Client: The target is a stress-response A/B barrel domain-containing protein from Microbacteriaceae: MIKHIVIWRLAAEDASARAASTTAIKEALEPLATVIPGIRSLTVHGNAAFPDANWDVVLLSEFDSVEALEGYQVHPEHVRAAAIVREHVTQRASVDVEA

The starting nanobody, numbered sequentially: QVQLVESGGGPVEAGGSLRLSCAASGRTSLLYYMAWFRQAPGKEREFLSVLQLVLDETSIADSVKGRFTMSRDPAKITVYLQMNGLKPEDTAVYYCAATSNLWIRKKDYPKEFKDWGQGTQVTVSS

Consultant: All structures and binding effects here are computed, not measured.

Client: Does Leu55Ile in the nanobody reduce its hold on the target?

Consultant: Yes, the predicted hold is reduced. In CDR2, Leu55 packs against the target's helical Pro76, Val79 and Arg80. The variant has no reliable pose, but isoleucine's branching near the backbone may fit poorly. The starting design remains our template, the best so far.

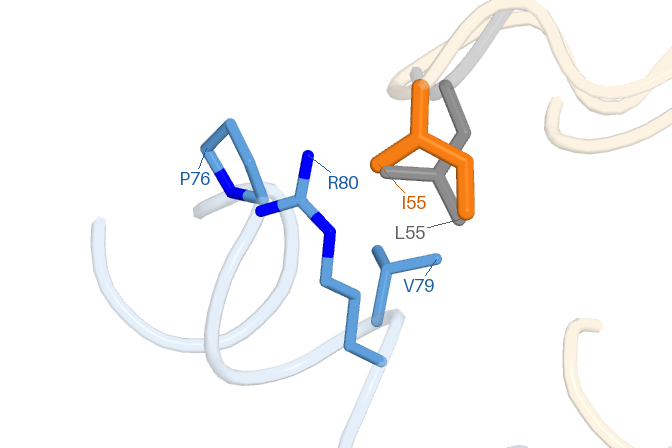
Leu55Ile by Pro76, Val79 and Arg80, with the old side chain gray, the new orange and target residues blue. Here and below, any dashes link polar atoms that lie close in one sampled model; only those that persist from model to model count as bonds in the text.

Client: Is Leu30Ile + Leu102Ile + Ile104Leu a worse binder than the template?

Consultant: Yes, far worse in the prediction. Leu30 in CDR1 lies against target Glu70 and Val74; in CDR3, Leu102 meets target Val79 and Ala82, while Ile104 grazes Arg86. Shape may matter, since these swaps preserve hydrophobicity, but no trustworthy pose emerges.

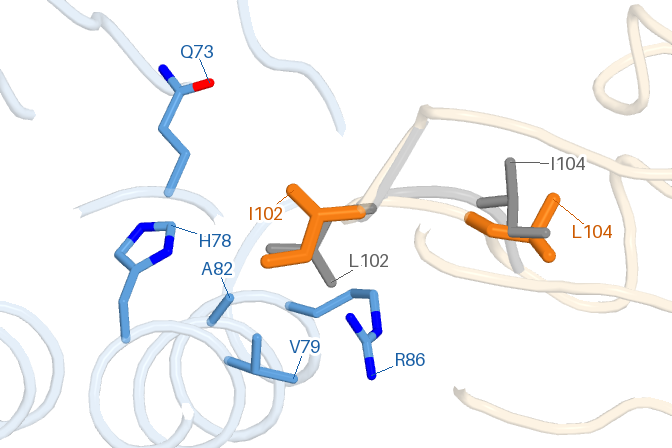
Leu102Ile and Ile104Leu near target Val79, Ala82 and Arg86.

Client: What is your estimate for Ser29Arg + Tyr32Phe + Ile104Gly?

Consultant: It greatly weakens predicted binding. In CDR1, Ser29 hydrogen-bonds to target Glu70, and Tyr32 to the backbone of target Gln73. Both hydroxyls go, and glycine could loosen CDR3. The variant cannot be placed confidently, and no single mutation can be blamed.

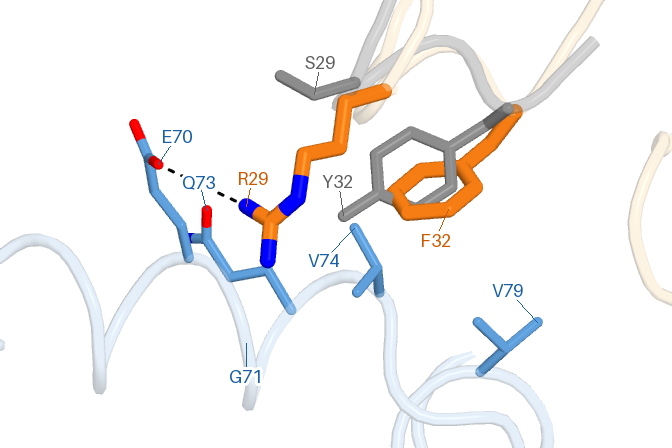
Tyr32Phe and Ser29Arg near target Glu70, Gln73 and Val74.

Client: Does Ile104Thr + Tyr109Arg loosen the hold?

Consultant: No, the modelled hold becomes firmer, and this becomes the template. Position 104 still only brushes target Arg86, and 109 makes no lasting contact. The binder's Arg105 gains a hydrogen bond to the backbone of target Val89, so the pair may help CDR3 settle indirectly.

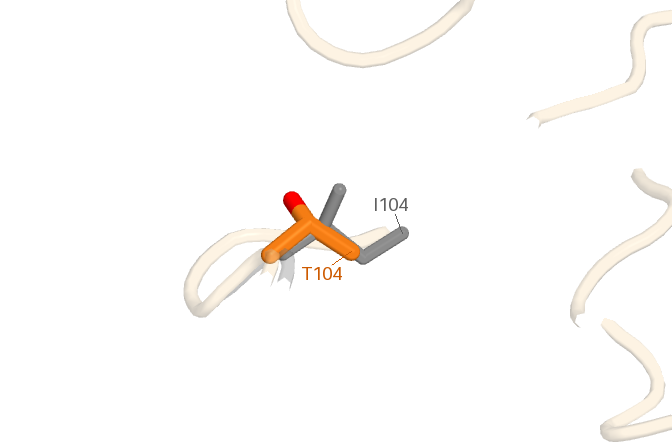
Ile104Thr, with no target residue close enough to draw.

Client: Is the binder worse after Leu102Tyr?

Consultant: Yes, it is predicted to bind far worse, with no dependable pose. Leu102 rests on target Val79 and Ala82 while its backbone hydrogen-bonds to Arg86. A long, polar-tipped ring may not suit that small hydrophobic patch.

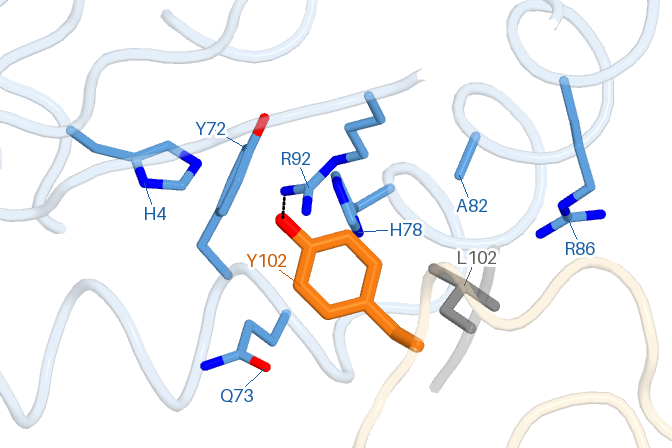
Leu102Tyr near target His78, Ala82 and Arg86.

Client: Does Tyr32Phe alone strengthen, weaken or preserve binding?

Consultant: It strengthens it, by this estimate, and joins the template. The hydrogen bond to target Gln73 goes, but the ring keeps its packing on Gln73 and Val74 and now reaches Val79. This spot seems to value a nonpolar ring above the hydroxyl.

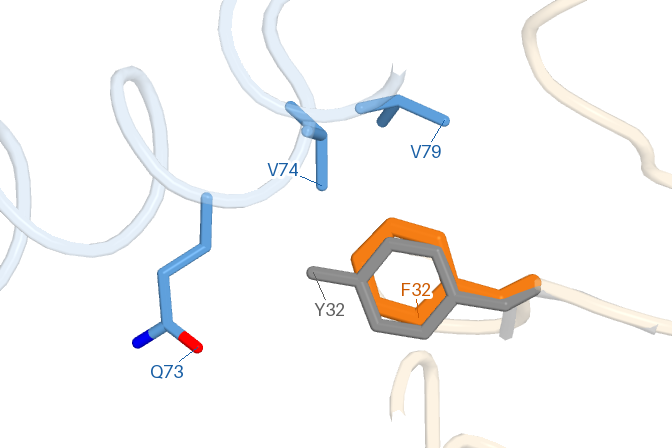
Tyr32Phe beside target Gln73, Val74 and Val79.

Client: Does Ser29Arg + Thr99Leu + Lys107Leu reduce the hold?

Consultant: No, the predicted hold is firmer, and all three enter the template. Arg29 replaces serine's hydrogen bond with packing and a salt bridge to target Glu70, although Phe32 loses touch with Val79. Positions 99 and 107 make no steady contact, so the charge pairing is the likeliest cause, though not isolated. With Arg29 and Phe32 both accepted, Gly104 becomes the suspect in the third step.

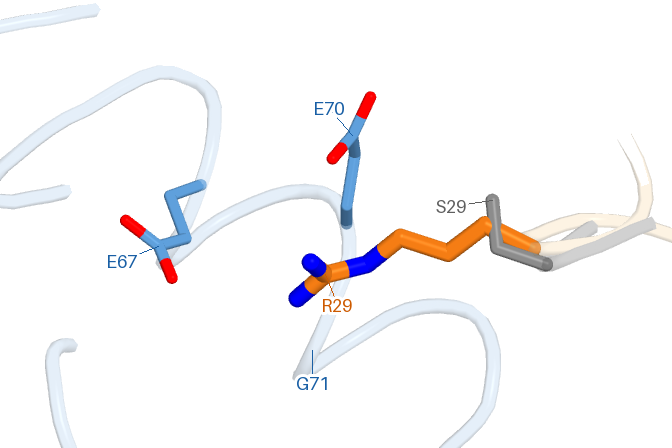
Ser29Arg near target Glu67, Glu70 and Gly71.

Client: Is Leu30Glu worse than the template?

Consultant: Yes, its predicted binding is far worse. Leucine packs on target Glu70, whereas glutamate puts a second negative charge beside it, presumably causing repulsion.

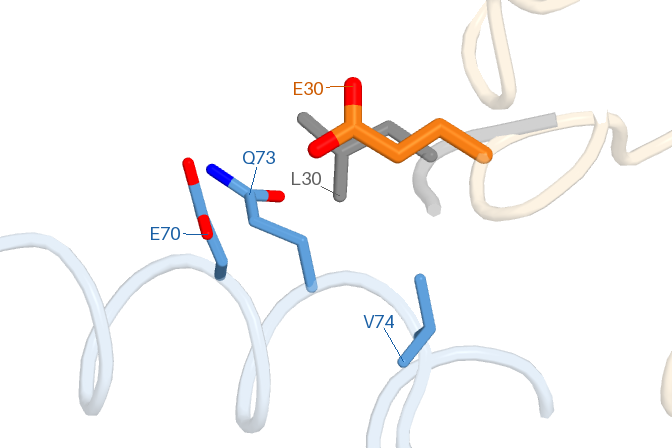
Leu30Glu near target Glu70, Gln73 and Val74.

Client: How do you expect Leu30Asn + Phe32Tyr + Leu55Tyr to affect binding?

Consultant: It weakens it greatly, by this estimate, leaving no credible pose. Asparagine makes the contact with target Glu70 polar, Tyr32 undoes an earlier gain, and Tyr55 brings bulk to target Pro76, Val79 and Arg80. Any of them could contribute.

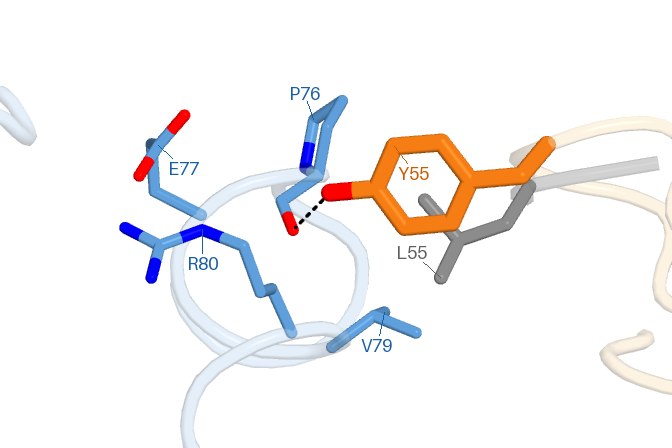
Leu55Tyr near target Pro76, Val79 and Arg80.

Client: Does Leu30Tyr loosen the hold?

Consultant: Yes, the computed hold is reduced. Tyrosine keeps the packing on target Glu70 and adds Val74, while the binder's Phe32 trades target Gln73 for Val79. The larger ring may nudge CDR1 out of its preferred seat.

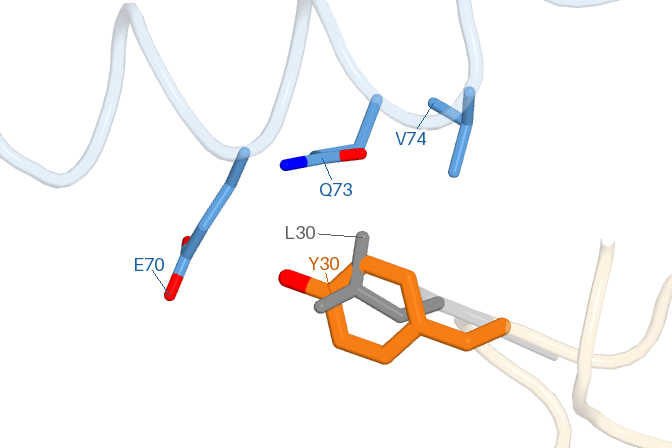
Leu30Tyr beside target Glu70, Gln73 and Val74.

Client: Is the binder worse with Arg29Glu + Leu30Ser + Phe32Trp?

Consultant: Yes, far worse as modelled, and its placement is uncertain. Glu29 puts a like charge where the salt bridge to target Glu70 forms, serine removes most of Leu30's packing surface, and tryptophan may crowd target Gln73 and Val74.

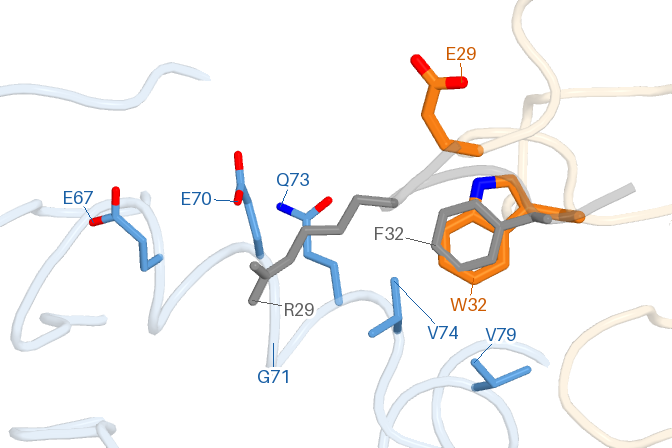
Phe32Trp and Arg29Glu near target Glu70, Gln73 and Val74.

Client: And your estimate for Arg29His + Leu30Thr?

Consultant: It weakens predicted binding. Both shorter side chains leave target Glu70 and merely skim Val74. Phe32 regains target Val79, which apparently cannot make up for the lost salt bridge and packing.

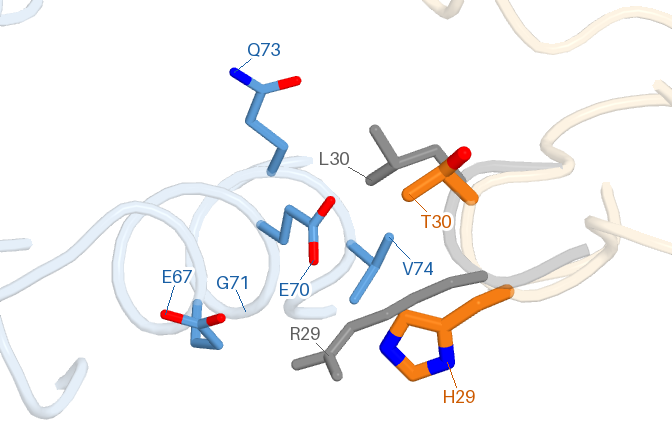
Arg29His and Leu30Thr near target Glu70 and Val74.

Client: Does Leu102Tyr reduce the hold on the current template?

Consultant: Yes, the predicted hold is again greatly reduced. This time there is a pose: tyrosine keeps leucine's contacts and adds packing on target Ala83 and Arg86, while the binder's Tyr33 hydrogen-bonds to Arg86. These contacts don't explain the loss, but show that touching more need not mean fitting better.

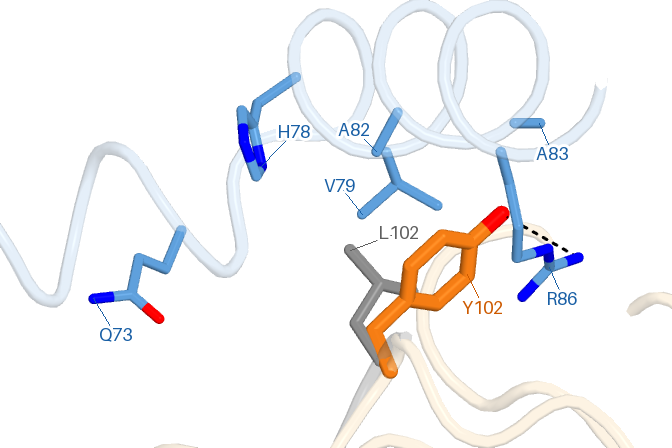
Leu102Tyr near target Val79, Ala82, Ala83 and Arg86.

Client: Is Leu30His + Phe32Leu a worse binder?

Consultant: Yes, far worse by prediction. His30 packs on target Glu70 and adds a hydrogen bond to it, but Leu32 keeps only Val74, losing Gln73. The missing ring at 32 or the polarity at 30 could be responsible.

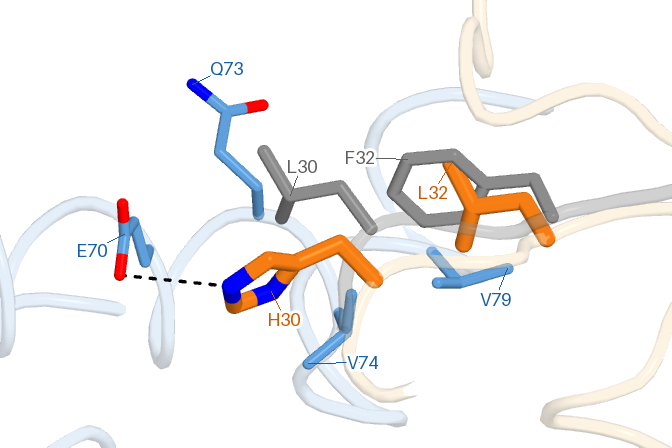
Phe32Leu and Leu30His near target Glu70, Gln73 and Val74.

Client: Does Val54Asp + Trp103Met strengthen, weaken or preserve binding?

Consultant: It greatly weakens it, by this estimate, with no reliable pose. Val54 in CDR2 covers target Pro76 and Val79, an unwelcoming surface for a charge. Trp103 spans target Ala82, Val85, Arg86 and the strand residue Arg92, which slender methionine probably cannot match.

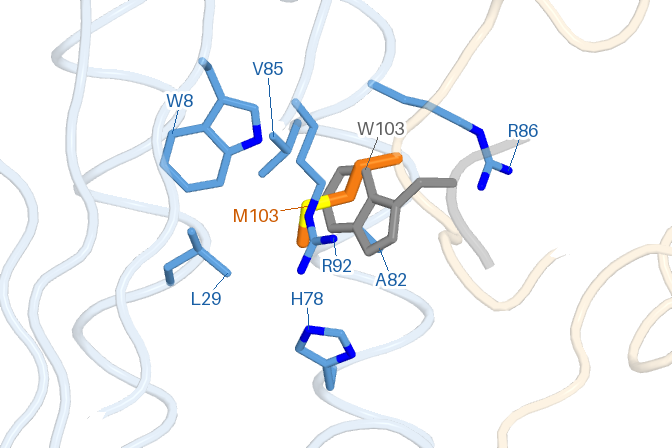
Trp103Met near target Ala82, Val85, Arg86 and Arg92.

Client: Does Arg29Tyr + Val54Leu loosen the hold?

Consultant: Yes, the predicted hold falls sharply, and the binder cannot be placed with confidence. Tyrosine cannot form the salt bridge to target Glu70, and leucine may be too long for valine's place against Pro76 and Val79.

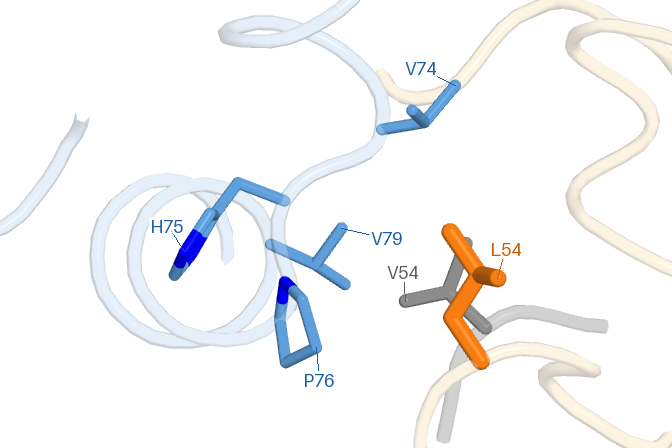
Val54Leu near target Pro76 and Val79.

Client: Is the binder worse after Val54Met + Trp103Thr + Arg105Glu?

Consultant: Yes, it is expected to bind far worse, and no convincing pose appears. Methionine lengthens the side chain facing target Pro76 and Val79, threonine removes tryptophan's broad surface, and glutamate cannot donate Arg105's hydrogen bonds to the backbone of target Arg86 and Val89. Their separate costs are unknown.

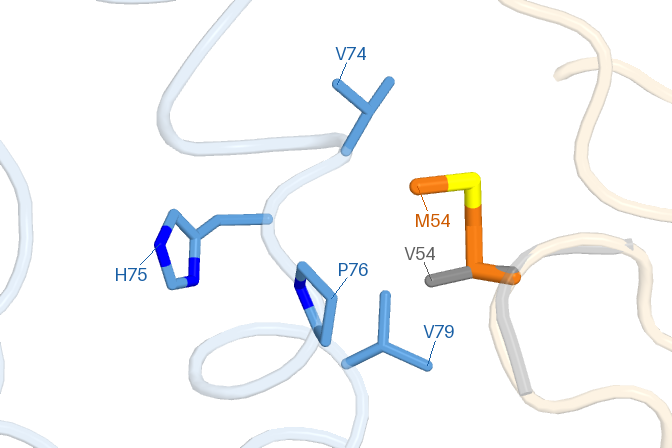
Val54Met, laid onto the template's pose, near target Pro76 and Val79.

Client: Which design is best overall?

Consultant: The template carrying Ser29Arg + Tyr32Phe + Thr99Leu + Ile104Thr + Lys107Leu + Tyr109Arg. It has a confidently modelled interface and is predicted to bind far better than the start: QVQLVESGGGPVEAGGSLRLSCAASGRTRLLFYMAWFRQAPGKEREFLSVLQLVLDETSIADSVKGRFTMSRDPAKITVYLQMNGLKPEDTAVYYCAALSNLWTRKLDRPKEFKDWGQGTQVTVSS

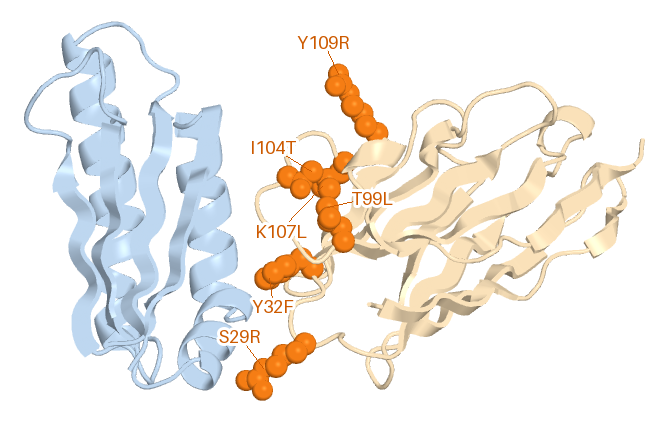
The final complex, with the target pale blue, the binder pale orange and side chains that differ from the start as orange spheres.

Client: What does this target want from a binder?

Consultant: The predictions favor close-fitting hydrophobic side chains along its helices, flanked by arginines. In CDR1, that means Arg29 paired with target Glu70, Leu30 packed beside it, and Phe32 on target Gln73 and Val74. In CDR2, Val54 and Leu55 cover target Pro76 and Val79. In CDR3, Leu102 fits target Val79 and Ala82, broad Trp103 covers the patch around Val85 and Arg86, and Arg105 bonds to the target backbone. The evidence for positions 29, 54, 103 and 105 comes only from combined mutations.

The predictions disfavor negative charge near target Glu70, tyrosine at binder positions 30, 32 or 102, and even isoleucine at 55. An extra hydrogen bond or contact does not by itself mean better predicted binding.